# Side-chain choices in a minibinder for ribosomal protein uS7

The target is bacterial uS7, a protein of the small ribosomal subunit.

Target sequence: MRRRRAPKRPVMPDPVYNSEVVTKFINKVMWDGKKTLAERIVYGAIEKLGEKGEEKGIDLFFKAIENVKPLLEVRSRRVGGATYQVPMEVRPERQQTLSIRWIVDAARNRNERTMVERLANELFDAANERGAAFKKREDTHRMAEANKAFAHYRW

The site combines the target's C-terminal helix, the aromatic-rich tail beyond it and a neighbouring strand. A 67-residue minibinder faces this surface with its first and third helices.

Starting binder: DEFAEHSRQYIQNILGVARGQGMPEGALADLRARLEELAQQYDSDNLTGFFRRARALFEEYMRRYVQ

Structure prediction before any mutation:
Amino acid sequence: MRRRRAPKRPVMPDPVYNSEVVTKFINKVMWDGKKTLAERIVYGAIEKLGEKGEEKGIDLFFKAIENVKPLLEVRSRRVGGATYQVPMEVRPERQQTLSIRWIVDAARNRNERTMVERLANELFDAANERGAAFKKREDTHRMAEANKAFAHYRW
Amino acid sequence: DEFAEHSRQYIQNILGVARGQGMPEGALADLRARLEELAQQYDSDNLTGFFRRARALFEEYMRRYVQ
Repeated sequence: MRRRRAPKRPVMPDPVYNSEVVTKFINKVMWDGKKTLAERIVYGAIEKLGEKGEEKGIDLFFKAIENVKPLLEVRSRRVGGATYQVPMEVRPERQQTLSIRWIVDAARNRNERTMVERLANELFDAANERGAAFKKREDTHRMAEANKAFAHYRW
Repeated sequence: DEFAEHSRQYIQNILGVARGQGMPEGALADLRARLEELAQQYDSDNLTGFFRRARALFEEYMRRYVQ
């Protein structure tokens, strides 16, 4: 039996950078419906990001997200009553979702006083292939690669 | 700690594969103990090193106990 897929609702571009990705990032930062606060935090972080080097803050923002996107992850599969972890390619939409999630989560765990500073520093680290979100991406890949060794066994 | 979670996850997968291939329960218990001891020598900065050594130990036990 096949269900018709619901039409995808487009994510509106943000009003400053005209980017759907920025909107998705704002939505992930948003708490308790406080969109104006989330917007102020994200736009402030992008501005601070641009102050850290010669590149535009928005370009570093996109670079950070791209750098944190995982290409592979493990997924649990049940075979014959046993559960195994199988390496699988990550779909592009999920790559972006995971990247945004990991950056926002990593920023929330930082020690800076304000969320603006936490996000700016995490994004800067990620754009330079370091920091907790980038490490999460790398560890996700290491786990997936390590589990390739078991692909030849009968399941 | 992330290393603890990653190492536990990998060990459980190794043991699941080994059990699925017919490794005897005594050998599985011994392999688990050896893998847990091995994990204590590593941390999040050397996750790849742990995975490599853990796989080598798994392959040794497969050769020895699974025909």

All structures and outcomes here reflect how a structure prediction model sees the interface, and none is a laboratory measurement. Each trial makes an edit to the incumbent, the best design so far, and is judged against it.

## 1. V17L

V17L, in binder helix 1, ranks about the same and is not kept. Valine nestles among target Y84, F150, Y153 and W155. The longer leucine retains only F150 and Y153, and binder Q9 loses touch with target M143. These losses leave no clear mark on the ranking.

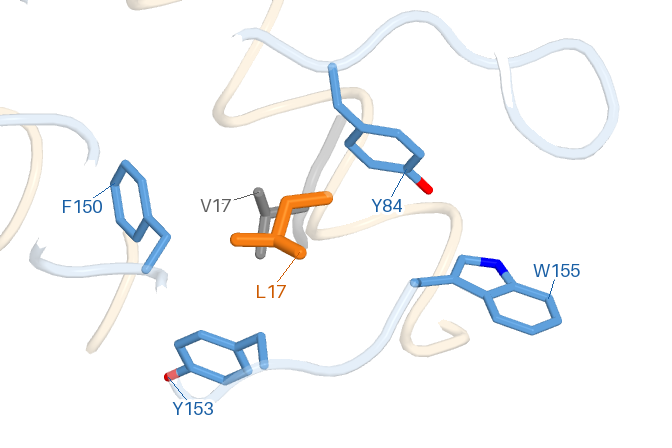
V17L beside target Y84, F150, Y153 and W155, with the old side chain gray, the new one orange and target residues blue. Each close-up shows one of several predicted models, with close polar atoms joined by dashes; the description keeps to bonds found in a majority of the models.

## 2. F58I

F58I, in helix 3, leaves predicted binding about level, so the incumbent stays. Phenylalanine lies against target F150 and Y153, whereas isoleucine reaches only F150. A smaller hydrophobic side chain appears adequate here.

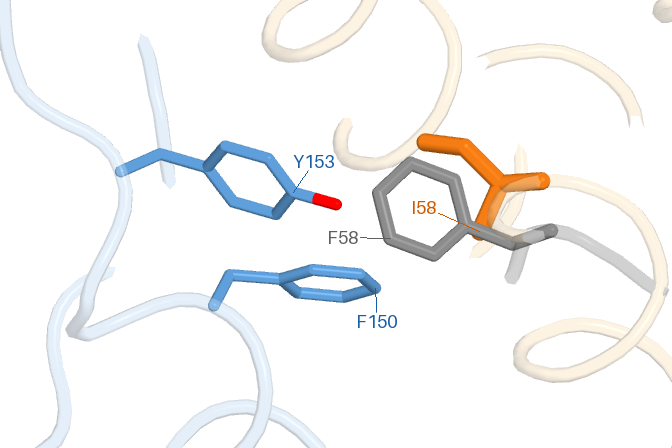
F58I with target F150 and Y153.

## 3. E2Q

With E2Q, near the start of helix 1, the ranking holds steady and the incumbent remains. Glutamate sits close to the similarly charged target D139, while neutral glutamine only grazes D139 and K136. Removing that possible repulsion brings no evident benefit.

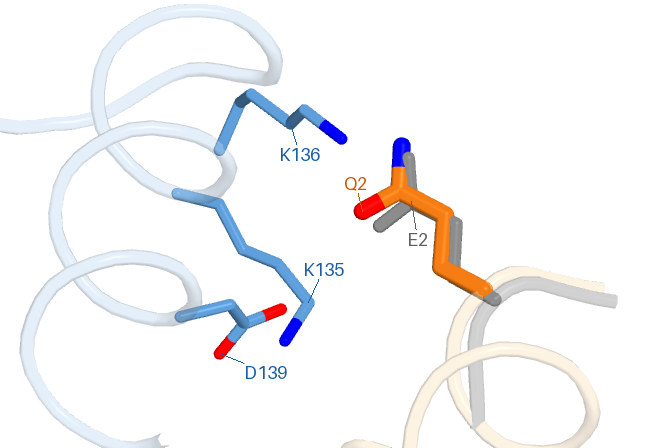
E2Q near target K135, K136 and D139.

## 4. Q21F

Q21F, in helix 1, is predicted to diminish binding and is dropped. Glutamine rests against target Y153 and hydrogen-bonds to the backbone of R154. Phenylalanine's side chain cannot make that bond, which may explain the decline, but the model cannot place this variant reliably enough to show its contacts.

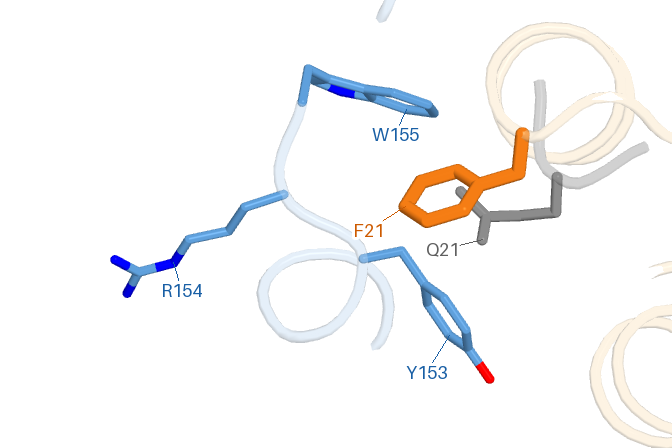
Q21F with target Y153, R154 and W155.

## 5. R55K

R55K, in helix 3, ranks alongside the incumbent and does not replace it. Both long, positive side chains touch target A149. Elsewhere, binder E2 trades its proximity to target D139 for a salt bridge with K136, without improving the overall result.

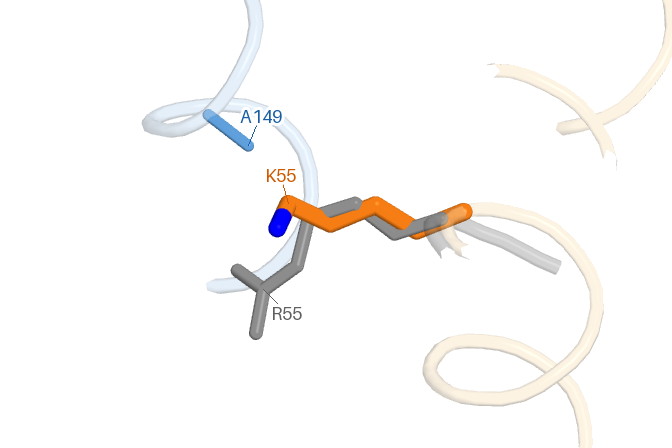
R55K beside target A149.

## 6. S44A

The loop edit S44A makes no appreciable difference to the ranking and is set aside. Serine merely brushes target K135, while alanine hydrogen-bonds to it through the binder's backbone. Such a bond depends on where the main chain lies and need not be specific to alanine.

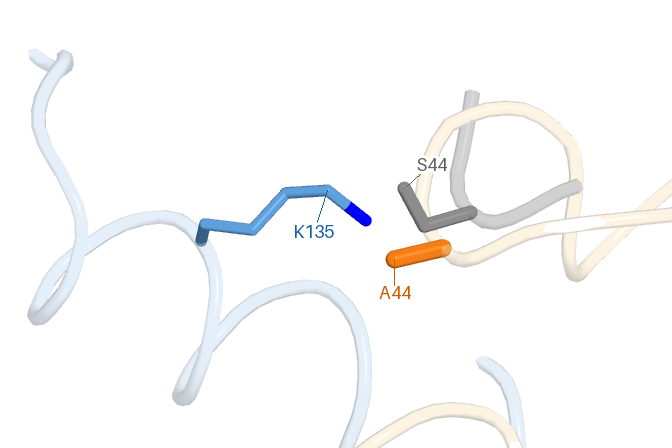
S44A beside target K135.

## 7. N13Y

N13Y, midway along helix 1, is less likely to bind, by the model, and is discarded. Asparagine lies against target Q85 and hydrogen-bonds to its backbone and to N147, linking the target's strand and helix. The tyrosine variant yields no dependable arrangement. Its ring is plausibly too bulky to take over that role.

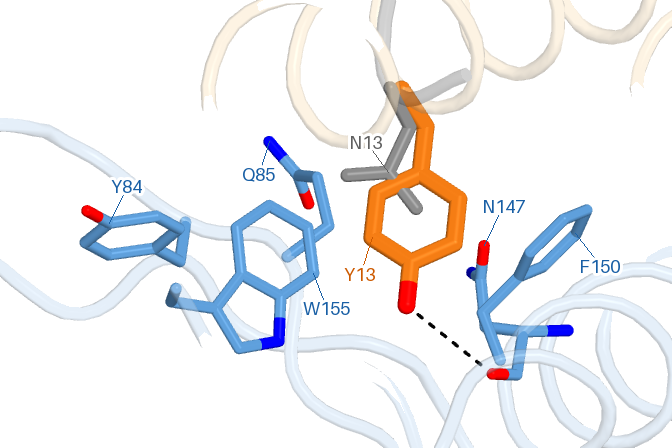
N13Y among target Y84, Q85, N147, F150 and W155.

## 8. I14L

I14L, in helix 1, ranks worse, so isoleucine stays. Both isomers contact target F150, but with leucine, binder Y10 loses its hydrogen bond to the backbone of target A146. Moving the side chain's branch point may disturb this neighbour one helical turn away.

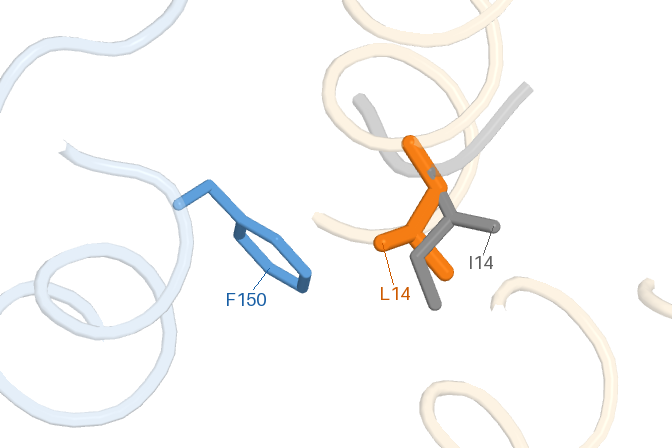
I14L beside target F150.

## 9. G16N

G16N, in helix 1, is predicted to boost binding and becomes the incumbent. Glycine scarcely reaches target Y84. Asparagine settles against it and hydrogen-bonds to the backbone of T83, while binder E2 gains a salt bridge with target K136. The benefit probably comes from giving position 16 a side chain that can engage the strand.

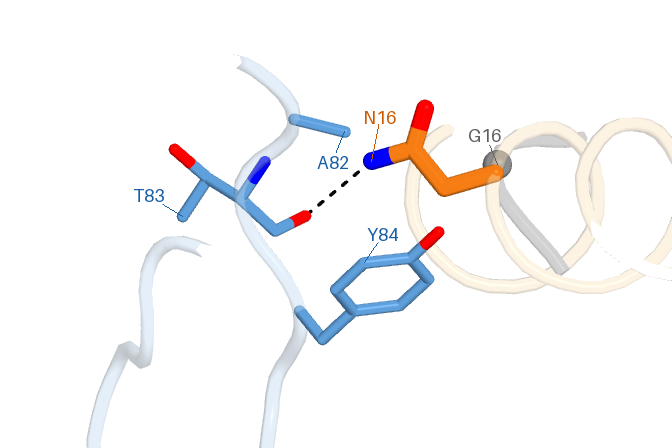
G16N with target A82, T83 and Y84.

## 10. N13Q

N13Q ranks better and is carried forward with G16N. Glutamine preserves this helix 1 position's hydrogen bonds to the target's Q85 backbone and N147, still leans on Q85, and now also touches F150. Its extra methylene seems to add nonpolar contact while keeping the amide useful. The gain comes although binder E2 loses its salt bridge and binder Y10 parts from target M143.

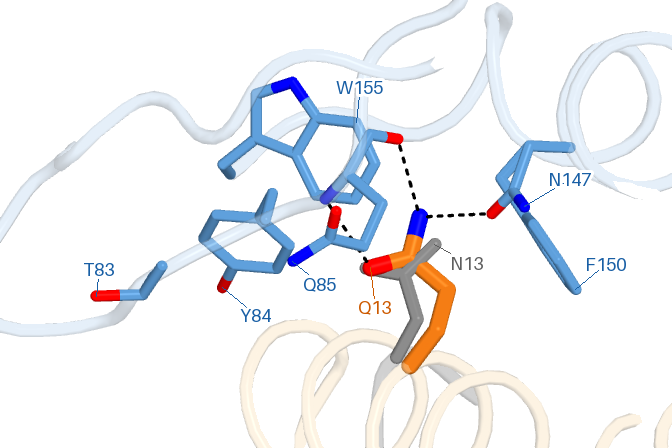
N13Q among target T83, Y84, Q85, N147, F150 and W155.

## 11. Q13Y

Q13Y makes the design far less likely to bind, by the model, and glutamine is retained. The links to target Q85, N147 and F150 give way to a complex too uncertain to interpret. Together with trial 7, this suggests that position 13 suits a slender amide, with room for extra length but not for a rigid ring.

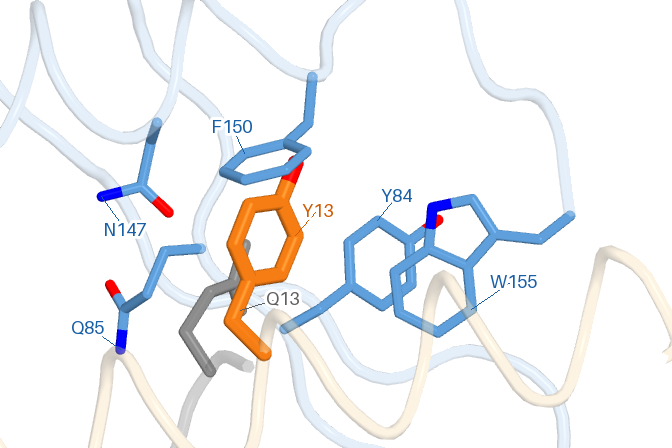
Q13Y among target Y84, Q85, N147, F150 and W155.

## 12. H6Y

By the model, H6Y in helix 1 is more likely to bind, and it joins G16N/N13Q in the incumbent. Tyrosine meets target D139 and M143, just as histidine does, and the salt bridge between binder E2 and target K136 returns. The larger ring may cover this stretch of helix better, though the contacts alone do not settle the cause.

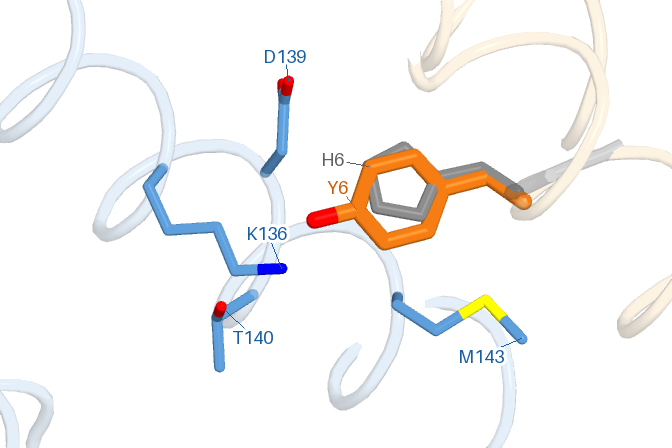
H6Y with target K136, D139, T140 and M143.

## 13. F58E

F58E, in helix 3, ranks worse and is dropped. Phenylalanine's packing against target F150 and Y153 is replaced by a hydrogen bond to Y153. Binder R55 now reaches F150, and binder Y10 loses contact with target N147. Since isoleucine is tolerated in trial 2, the likely problem is putting a charge where hydrophobic cover is preferred.

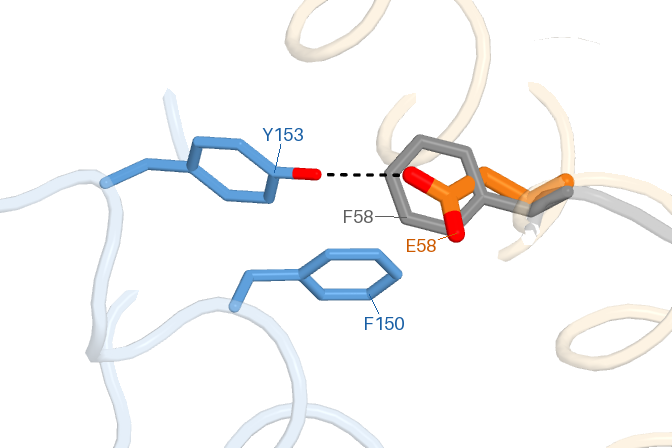
F58E with target F150 and Y153.

## 14. E37Q

E37Q, in helix 2, has little effect on predicted binding and is not adopted. Neither residue makes lasting contact with the target, which fits the outcome. A new backbone hydrogen bond between binder N16 and target Y84 brings no clear advantage.

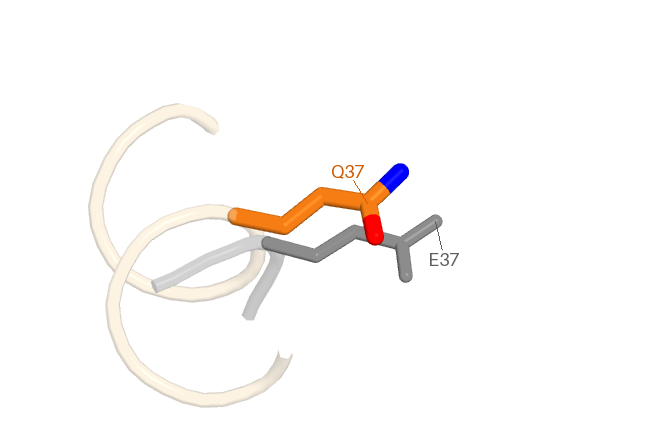
E37Q, with no target residue close enough to be drawn.

## 15. T48E

After T48E, in helix 3, the ranking is essentially unchanged, so threonine stays. Its hydrogen bond with target R142 becomes a salt bridge with glutamate. Charged groups pay a price for leaving water, which may be why the ion pair does no better.

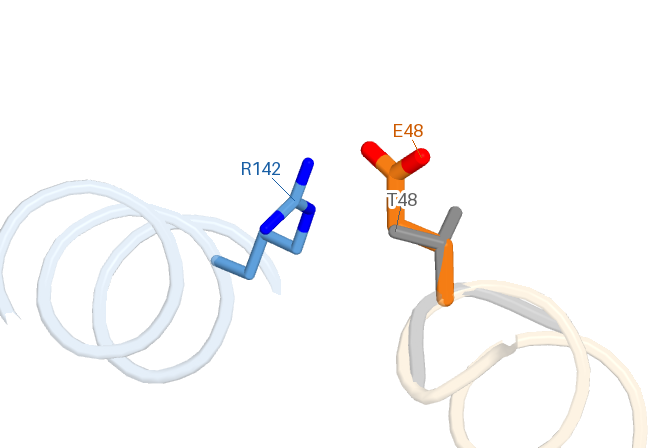
T48E beside target R142.

## 16. L47S

L47S, in helix 3, is predicted to diminish binding and is not kept. Leucine lies across target D139 and R142, whereas serine only skims R142. Binder E2 also loses its bridge to target K136. Even charged residues have nonpolar stems, and serine is probably too small and polar to cover them.

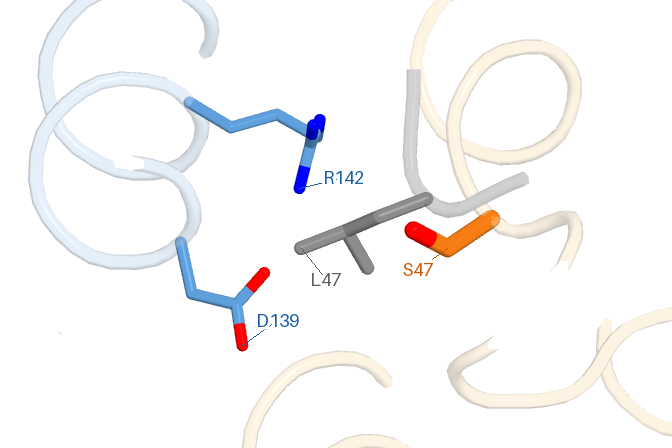
L47S with target D139 and R142.

## 17. E2A

E2A is about as likely to bind as the incumbent, by the model, and does not displace it. Glutamate's salt bridge with target K136 disappears, and alanine makes no persistent contact. That bridge thus seems dispensable, and is unlikely to explain the outcomes of trials 9, 12 and 16.

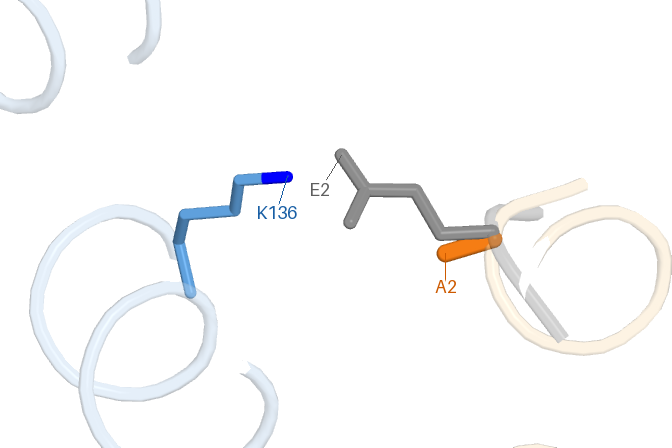
E2A near target K136.

## 18. N16T

N16T, in helix 1, ranks on a par with the incumbent, which keeps asparagine. Threonine gives up the hydrogen bond to the target's T83 backbone but still rests on Y84. Contact with that ring may therefore account for more of the gain over glycine than the hydrogen bond does.

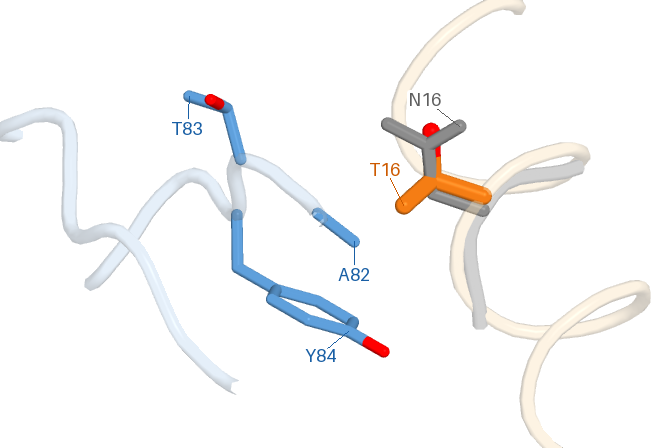
N16T with target A82, T83 and Y84.

## 19. Y10V

Y10V, in helix 1, ranks far worse and is discarded. Tyrosine spans target A146, N147 and F150 and hydrogen-bonds to the A146 backbone. Valine touches only M143, and binder V17 loses contact with target F150. A short side chain apparently cannot fill this central space, and it has no hydroxyl to offer.

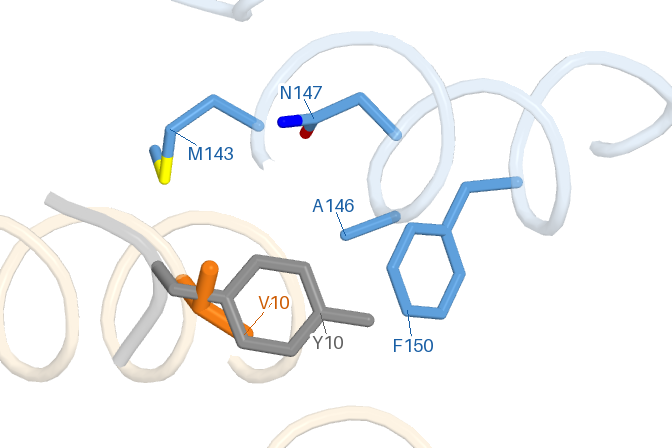
Y10V among target M143, A146, N147 and F150.

## What uS7 wants from a binder

The best design overall is H6Y/N13Q/G16N. It ranks far better than the start, and its interface is predicted with confidence.

Final binder: DEFAEYSRQYIQQILNVARGQGMPEGALADLRARLEELAQQYDSDNLTGFFRRARALFEEYMRRYVQ

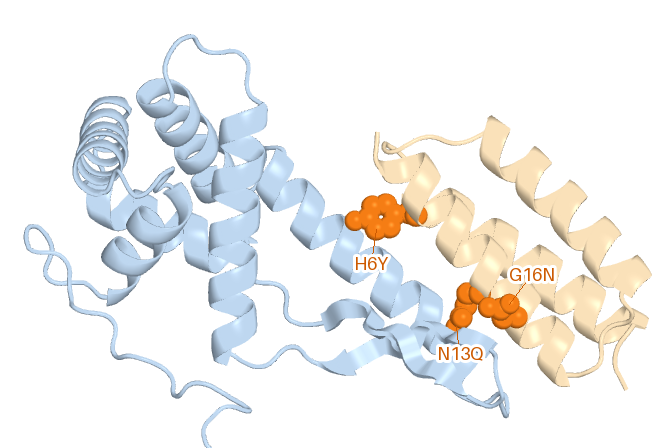
The final complex, with the target pale blue, the binder pale orange and the side chains changed by H6Y/N13Q/G16N as orange spheres.

On binder helix 1, the predictions favor tyrosines at 6 and 10 against the target helix, and glutamine at 13 to join target Q85 and N147 while touching F150. They also favor isoleucine over leucine at 14, a side chain such as asparagine or threonine at 16 to meet target Y84, and glutamine at 21 for the backbone of the target's tail. Valine and leucine both serve at 17.

On helix 3, they favor leucine at 47 across target D139 and R142, and a hydrophobic residue at 58 beside target F150. Binder F51 and M62 also line the interface but are untested. Positions 2, 37, 44, 48 and 55 tolerate the edits tried, and salt bridges at 2 and 48 offer little.

The predictions argue against aromatic rings in place of the amides at 13 and 21, small residues at 10 and 47, and a negative charge at 58.